User: What is the target?

Reply: It is an acylphosphatase from Bacteroidota, possibly one domain of the protein. The binder is a nanobody.

User: These are the sequences, numbered sequentially rather than by an antibody scheme.

Target: MGLLSLFRRVKRMVTPVVPHPDHLHYSIHIRGRVQGVWFRSSAAKKARELNLKGFIRHNHYDSLQIEVEGQKEDLEAFIDWCKEGPPLAKVEDLTVEPGALQGYKGFVIQ

Starting nanobody: QVQLVESGGGLVQAGGSLRLSCAASGRTFSRASIGWFRQAPGKERDIVAAISSNGGRTYYADSVKGRFTISRDNAKNTVYLQMNSLKPEDTAVYYCNANWVDSGTGLDEESWGQGTQVTVSS

The predicted pose of the binder on its target:
């Protein structure tokens, strides 16, 4: 009774000893006037400031794809920045999807 | 495909004015957005002002709004930055940058100038 009771108490007190989410992966698709306005270079600078890893590339002349990993709070700040983009950009659509971690080592422009 | 040369920098007293020019060569100037960036010692290069290819859209950093004016003359392949009411905090190397979409690849391209020093004495 005592040992099982202690074990059950510890189990019921399964605290969030689960580590904070260390890294998440988001796929970000951006459409709009996003070409020829320093979007890729500005996004890379912002990602590095936030210690995020991944890449940015063109999809089409009016869209960009970003694959990015890092801490949840930093990812949220990056996504908020992407909603506006750099000066002269006009973001018309932005979608975000979670994905599996890839283990990127830096943030690169493709 | 675009070469950029900045000019017009120098030493000026606080409250003074300078006009920077960014002269471009190459066929893509009229299709490029042009930005002025600056880098103070020990700091990262930050955008100061930008102008769209047709001149219809402009941007100014808050620190220069009301004091600096960007303009372009596509016939002369030149972008200007008129800097008024200069402050010591405006001291930096000023760079122009052209950014355009290459018609062959569909990818963004950019080119930097070599920079021009602006020093504002108190």

Where is the site?

Reply: It centers on the target's G36, V37 and W38 loop and the following helix, which carries R40 and S41. The target's R33, H58, P87 and L88 lie around it. Every structure and binding outcome here is a prediction from a modeled interface, not a measurement.

User: The first design makes N99D and V101P in the nanobody's CDR3. N99 rests against the target's G36 and W38, and V101 against its Q35. Should this be considered a gain-of-binding variant?

Reply: Yes, it is predicted to gain binding and becomes the best design so far. D99 keeps that packing, hydrogen-bonds to the backbone of the target's V37 and W38, and forms a salt bridge with its R40. P101's backbone hydrogen-bonds to the target's H58. The pose shifts, costing the nanobody's D46 its salt bridge to the target's K45. Aspartate plausibly suits both the backbone NH groups and the arginine, but neither edit is tested alone.

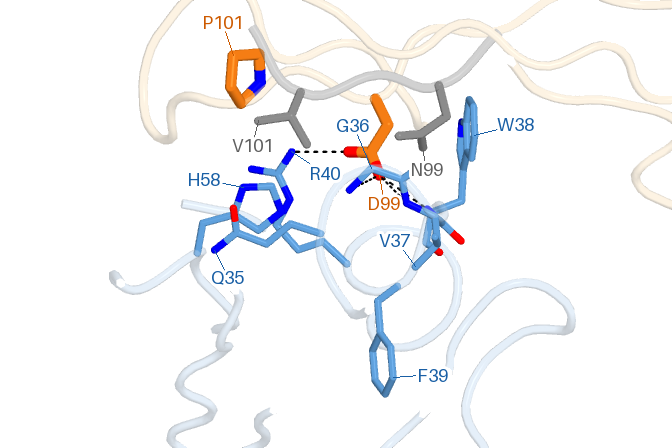
N99D and V101P are shown with the target's Q35 to R40 and H58, with old side chains gray, new ones orange and target residues blue. Each close-up shows one of several predicted models, with close polar atoms joined by dashes; the description keeps to bonds found in a majority of the models.

User: With both carried forward, would D102Y in CDR3 help or hurt? D102 only grazes the target's R40.

Reply: Neither, really, in the prediction. Y102 just brushes the target's H58, so one marginal contact seems to replace another.

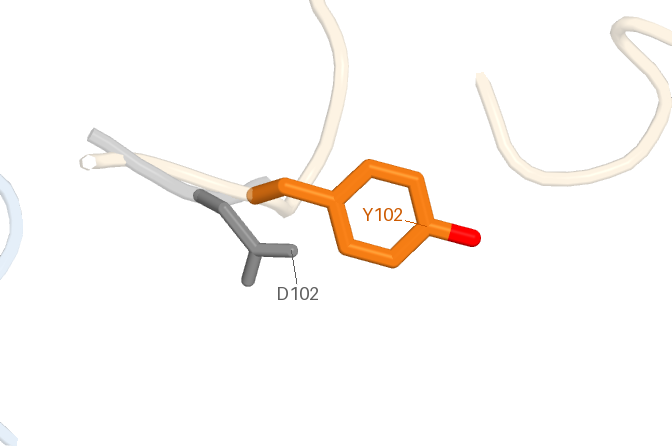
D102Y is shown with no target residue near enough to draw.

User: In CDR3, P101 has its backbone bond to the target's H58, and L107 has no consistent contact. Do P101I and L107I make the binder stickier?

Reply: No, it is modeled as about equally sticky. I101 keeps the bond, which presumably needs no particular side chain, and I107 has no lasting contact either.

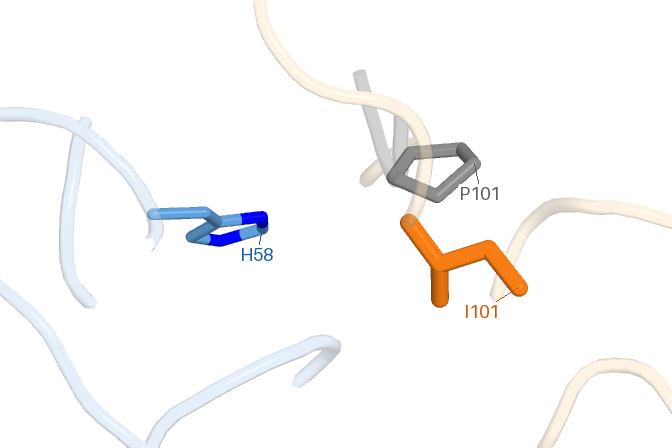
P101I is shown with the target's H58.

User: S33 in CDR1 sits against the target's G36 and W38. Does S33D gain binding?

Reply: No, predicted binding falls sharply, and no reliable pose emerges. A larger, charged side chain probably fits poorly against this loop.

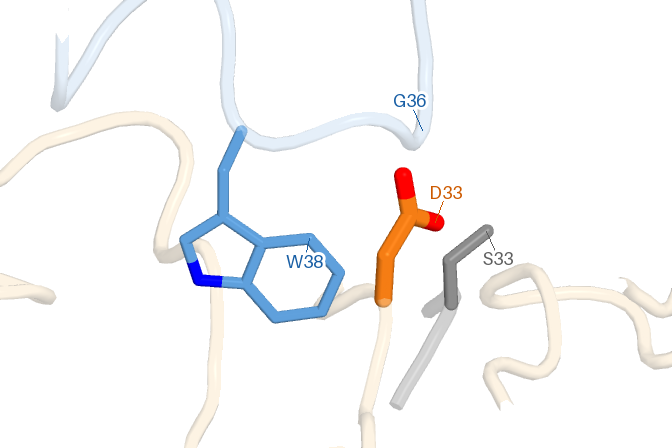
S33D is shown with the target's G36 and W38.

User: Y59 in CDR2 lies against the target's R33 and L88, and S103 in CDR3 hydrogen-bonds to the backbone of its Q110. Would Y59T with S103E help or hurt?

Reply: Neither, by prediction. T59 keeps only L88, and E103's backbone bonds to the target's R40. The nanobody's R57 gains a salt bridge to the target's D62, while its A50 and D99 lose some loop contacts. These changes may cancel out.

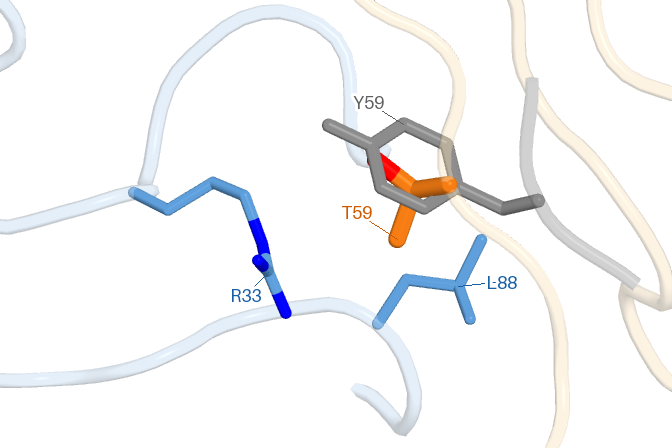
Y59T is shown with the target's R33 and L88.

User: Y59 still touches the target's R33 and L88, and I34 in CDR1 skims its W38. Is a design with I34T and Y59N stickier?

Reply: No, its computed binding is about the same. N59 keeps both contacts and hydrogen-bonds to R33, while T34 remains marginal. Position 59 apparently does not need an aromatic ring.

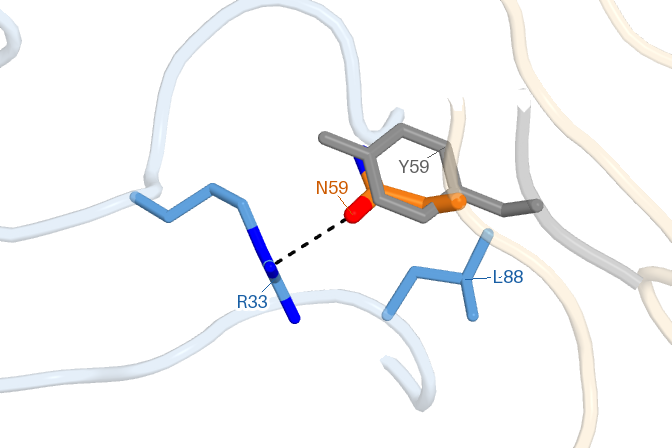
Y59N is shown with the target's R33 and L88.

User: D99 in CDR3 holds the target's G36 to W38 loop and pairs with its R40. Is D99H a gain-of-binding variant?

Reply: No, the predicted loss is large, with no dependable pose. Histidine is bulkier and lacks the negative charge, so it probably cannot reproduce aspartate's bonds.

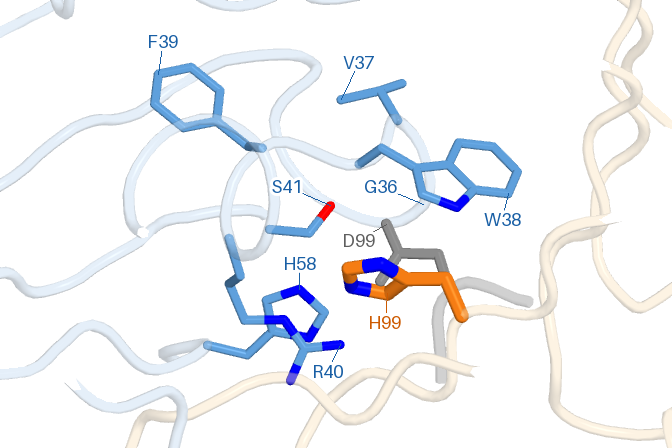
D99H is laid onto the earlier pose, with the target's G36 to S41 and H58.

User: G35 in CDR1 makes only glancing contact with the target's W38. Would G35E help or hurt?

Reply: It is predicted to hurt badly, and the complex finds no convincing arrangement. Glycine likely leaves room for the tryptophan that glutamate would crowd.

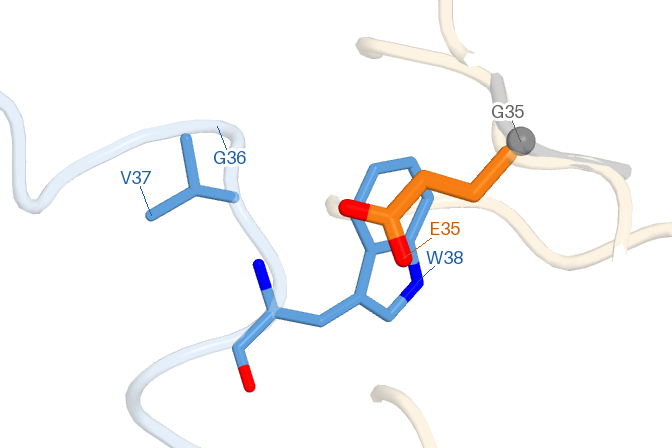
G35E is laid onto the earlier pose, with the target's G36, V37 and W38.

User: G104 in CDR3 is just within reach of the target's Q110. Does G104L make the binder stickier?

Reply: No, it is modeled as less sticky. L104 finds no consistent partner. The contacts do not explain the loss, though the loop may need glycine's flexibility.

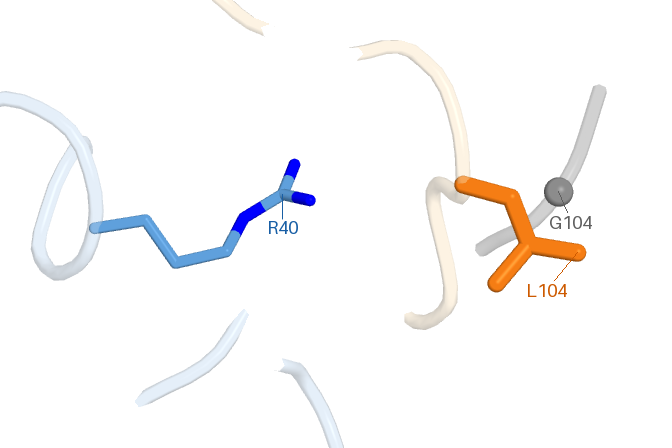
G104L is shown with the target's R40, with the old binder laid onto the new pose.

User: E110 in CDR3 forms a salt bridge with the target's R48 and touches its I109. Does E110L gain binding?

Reply: No, predicted binding is neutral. L110 loses both contacts, suggesting they contribute little.

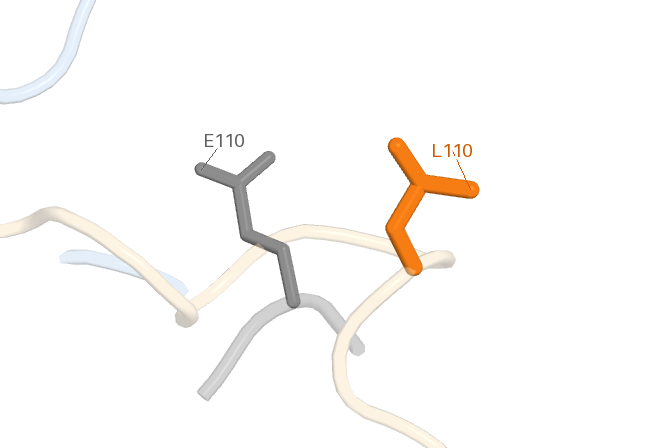
E110L is shown with the old binder laid onto the new pose and no target residue in range.

User: G55 in CDR2 has no regular contact with the target. Would G55Q help or hurt?

Reply: It is predicted to help, and this becomes the best design so far. Q55 has no regular contact either, so the contacts leave the gain unexplained.

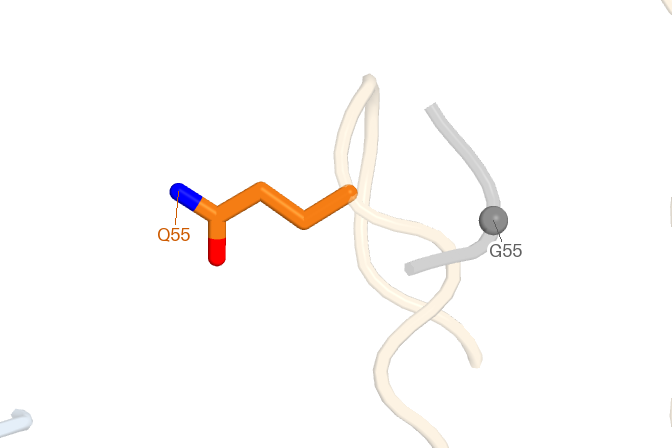
G55Q is shown with the old binder laid onto the new pose and no target residue nearby.

User: Now G55Q is carried forward too. In CDR3, D102 grazes the target's R40, and D108 its R48. Do D102Y and D108W make it stickier?

Reply: No, less sticky in the model. Y102 lies against the target's H58, N59 and H60 and makes a backbone bond to its Q35, while W108 meets its R40 and I109. The pose shifts, bringing the nanobody's E44 near the target's like-charged E49. The added bulk may disturb the fit.

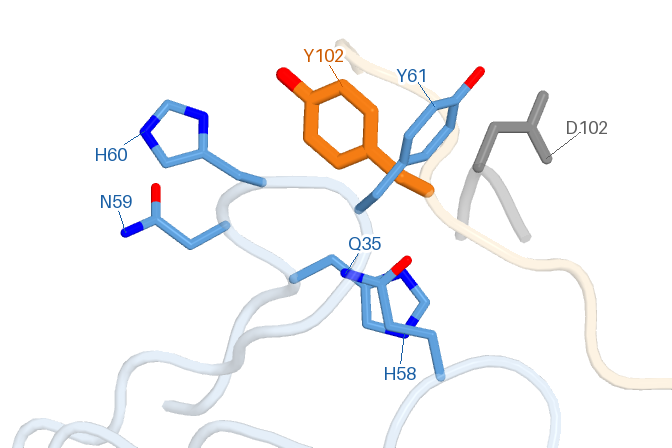
D102Y is shown with the target's Q35 and H58 to Y61, with the old binder laid onto the new pose.

User: S33 in CDR1 touches the target's G36 and W38 and hydrogen-bonds to G36's backbone. W100 in CDR3 bonds through its backbone to the target's R40. Is S33A with W100G a gain-of-binding variant?

Reply: No, it is predicted to lose binding. A33 keeps only the packing on G36, while G100 keeps its bond. The missing hydroxyl or a looser CDR3 could be responsible.

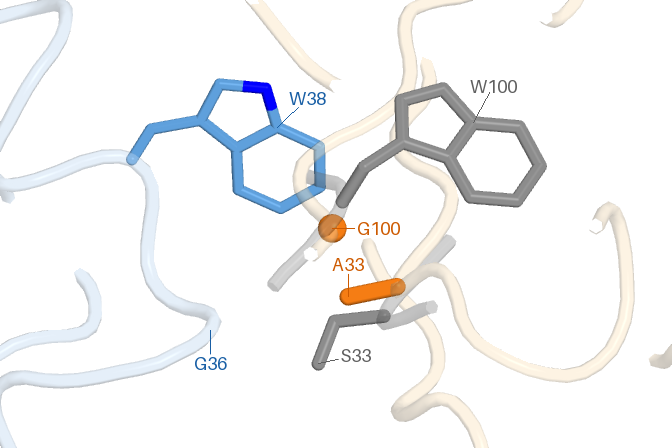
S33A and W100G are shown with the target's G36 and W38.

User: The nanobody's I34 and D108 only brush the target's W38 and R48, respectively. Would I34T with D108W help or hurt?

Reply: The pair is predicted to hurt greatly, leaving no trustworthy pose. Position 34 usually points into a nanobody's core, so threonine might loosen CDR1, although it was tolerated alongside Y59N.

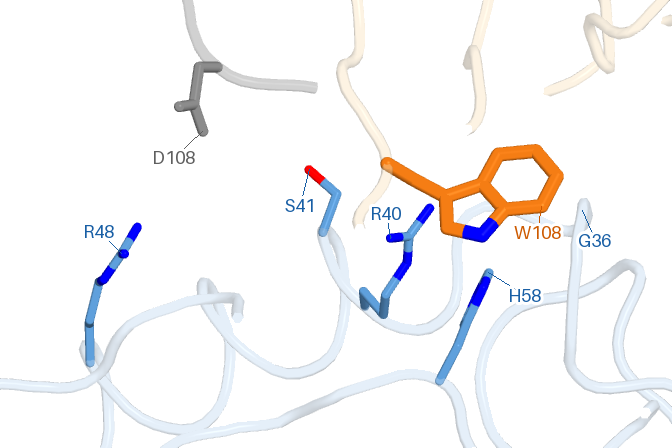
D108W is laid onto the earlier pose, with the target's G36, R40, S41, R48 and H58.

User: What about I34T with D102Y, where the old residues skim the target's W38 and R40? Is that stickier?

Reply: No, it is modeled as far less sticky. T34 stays marginal, and Y102's backbone bonds to the target's H58. The pose shifts, pulling the nanobody's S33 off the target's G36 and its I47 off the target's P87 and L88. Each edit appeared in a neutral design before G55Q, so the harm seems to depend on context.

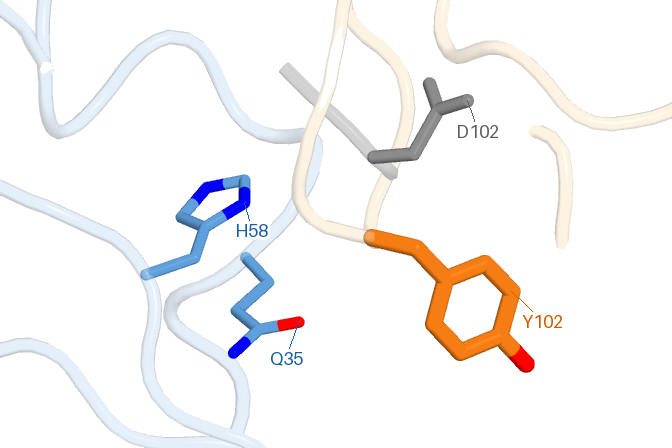
D102Y is shown with the target's Q35 and H58, with the old binder laid onto the new pose.

User: W100 has its backbone bond to the target's R40, which D102 grazes. Does W100G with D102Y gain binding?

Reply: No, predicted binding drops. G100 loses the bond, and both new residues make only faint contact. Both designs with W100G fare worse, hinting that tryptophan supports CDR3, but that edit is never isolated.

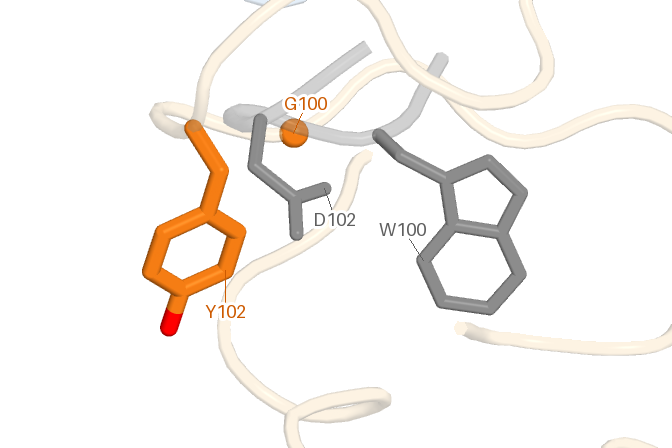
W100G and D102Y are shown with no target residue close enough to draw.

User: D108 hardly reaches the target's R48. Would D108W alone help or hurt?

Reply: It hurts in the prediction. W108 presses against the target's R40, S41 and I109, but the pose shifts, and the nanobody's S33 loses its packing on G36, as does I47 on P87 and L88. The large ring probably displaces better contacts, consistent with all the D108W designs faring worse.

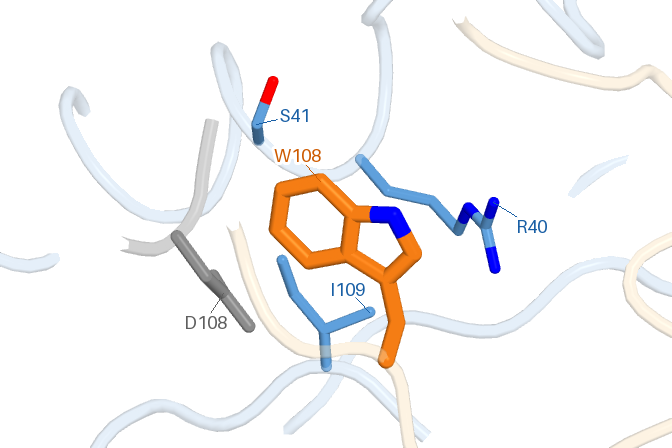
D108W is shown with the target's R40, S41 and I109, with the old binder laid onto the new pose.

User: Which design is best overall?

Reply: The one with N99D, V101P and G55Q. Its predicted binding is far better than the start's, with moderate confidence in the interface.

Final nanobody: QVQLVESGGGLVQAGGSLRLSCAASGRTFSRASIGWFRQAPGKERDIVAAISSNQGRTYYADSVKGRFTISRDNAKNTVYLQMNSLKPEDTAVYYCNADWPDSGTGLDEESWGQGTQVTVSS

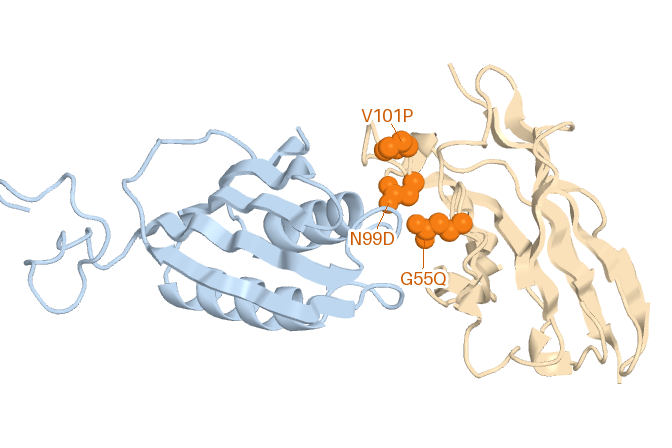
The final complex shows the target in pale blue, the binder in pale orange and the changed side chains as orange spheres.

User: What does this target want from a binder?

Reply: The predictions favor aspartate at binder position 99, engaging the target's loop backbone and R40. They favor a snug seat for the target's W38, formed by the binder's S33, F37, A50, N97 and L107, with serine kept at 33 and glycine at 35. The binder's hydrophobic I47 and Y59 cover the target's P87 and L88 patch, though 59 accepts smaller polar residues. CDR3 backbone bonds hold the target's R40 and S41, with G104 and probably W100 worth keeping. Q55 is favored for unclear reasons.

The predictions argue against acidic side chains at binder positions 33 and 35, histidine at 99, leucine at 104 and tryptophan at 108, and I34T is risky in combination. Extra contacts that shift the pose away from these anchors are not expected to improve binding.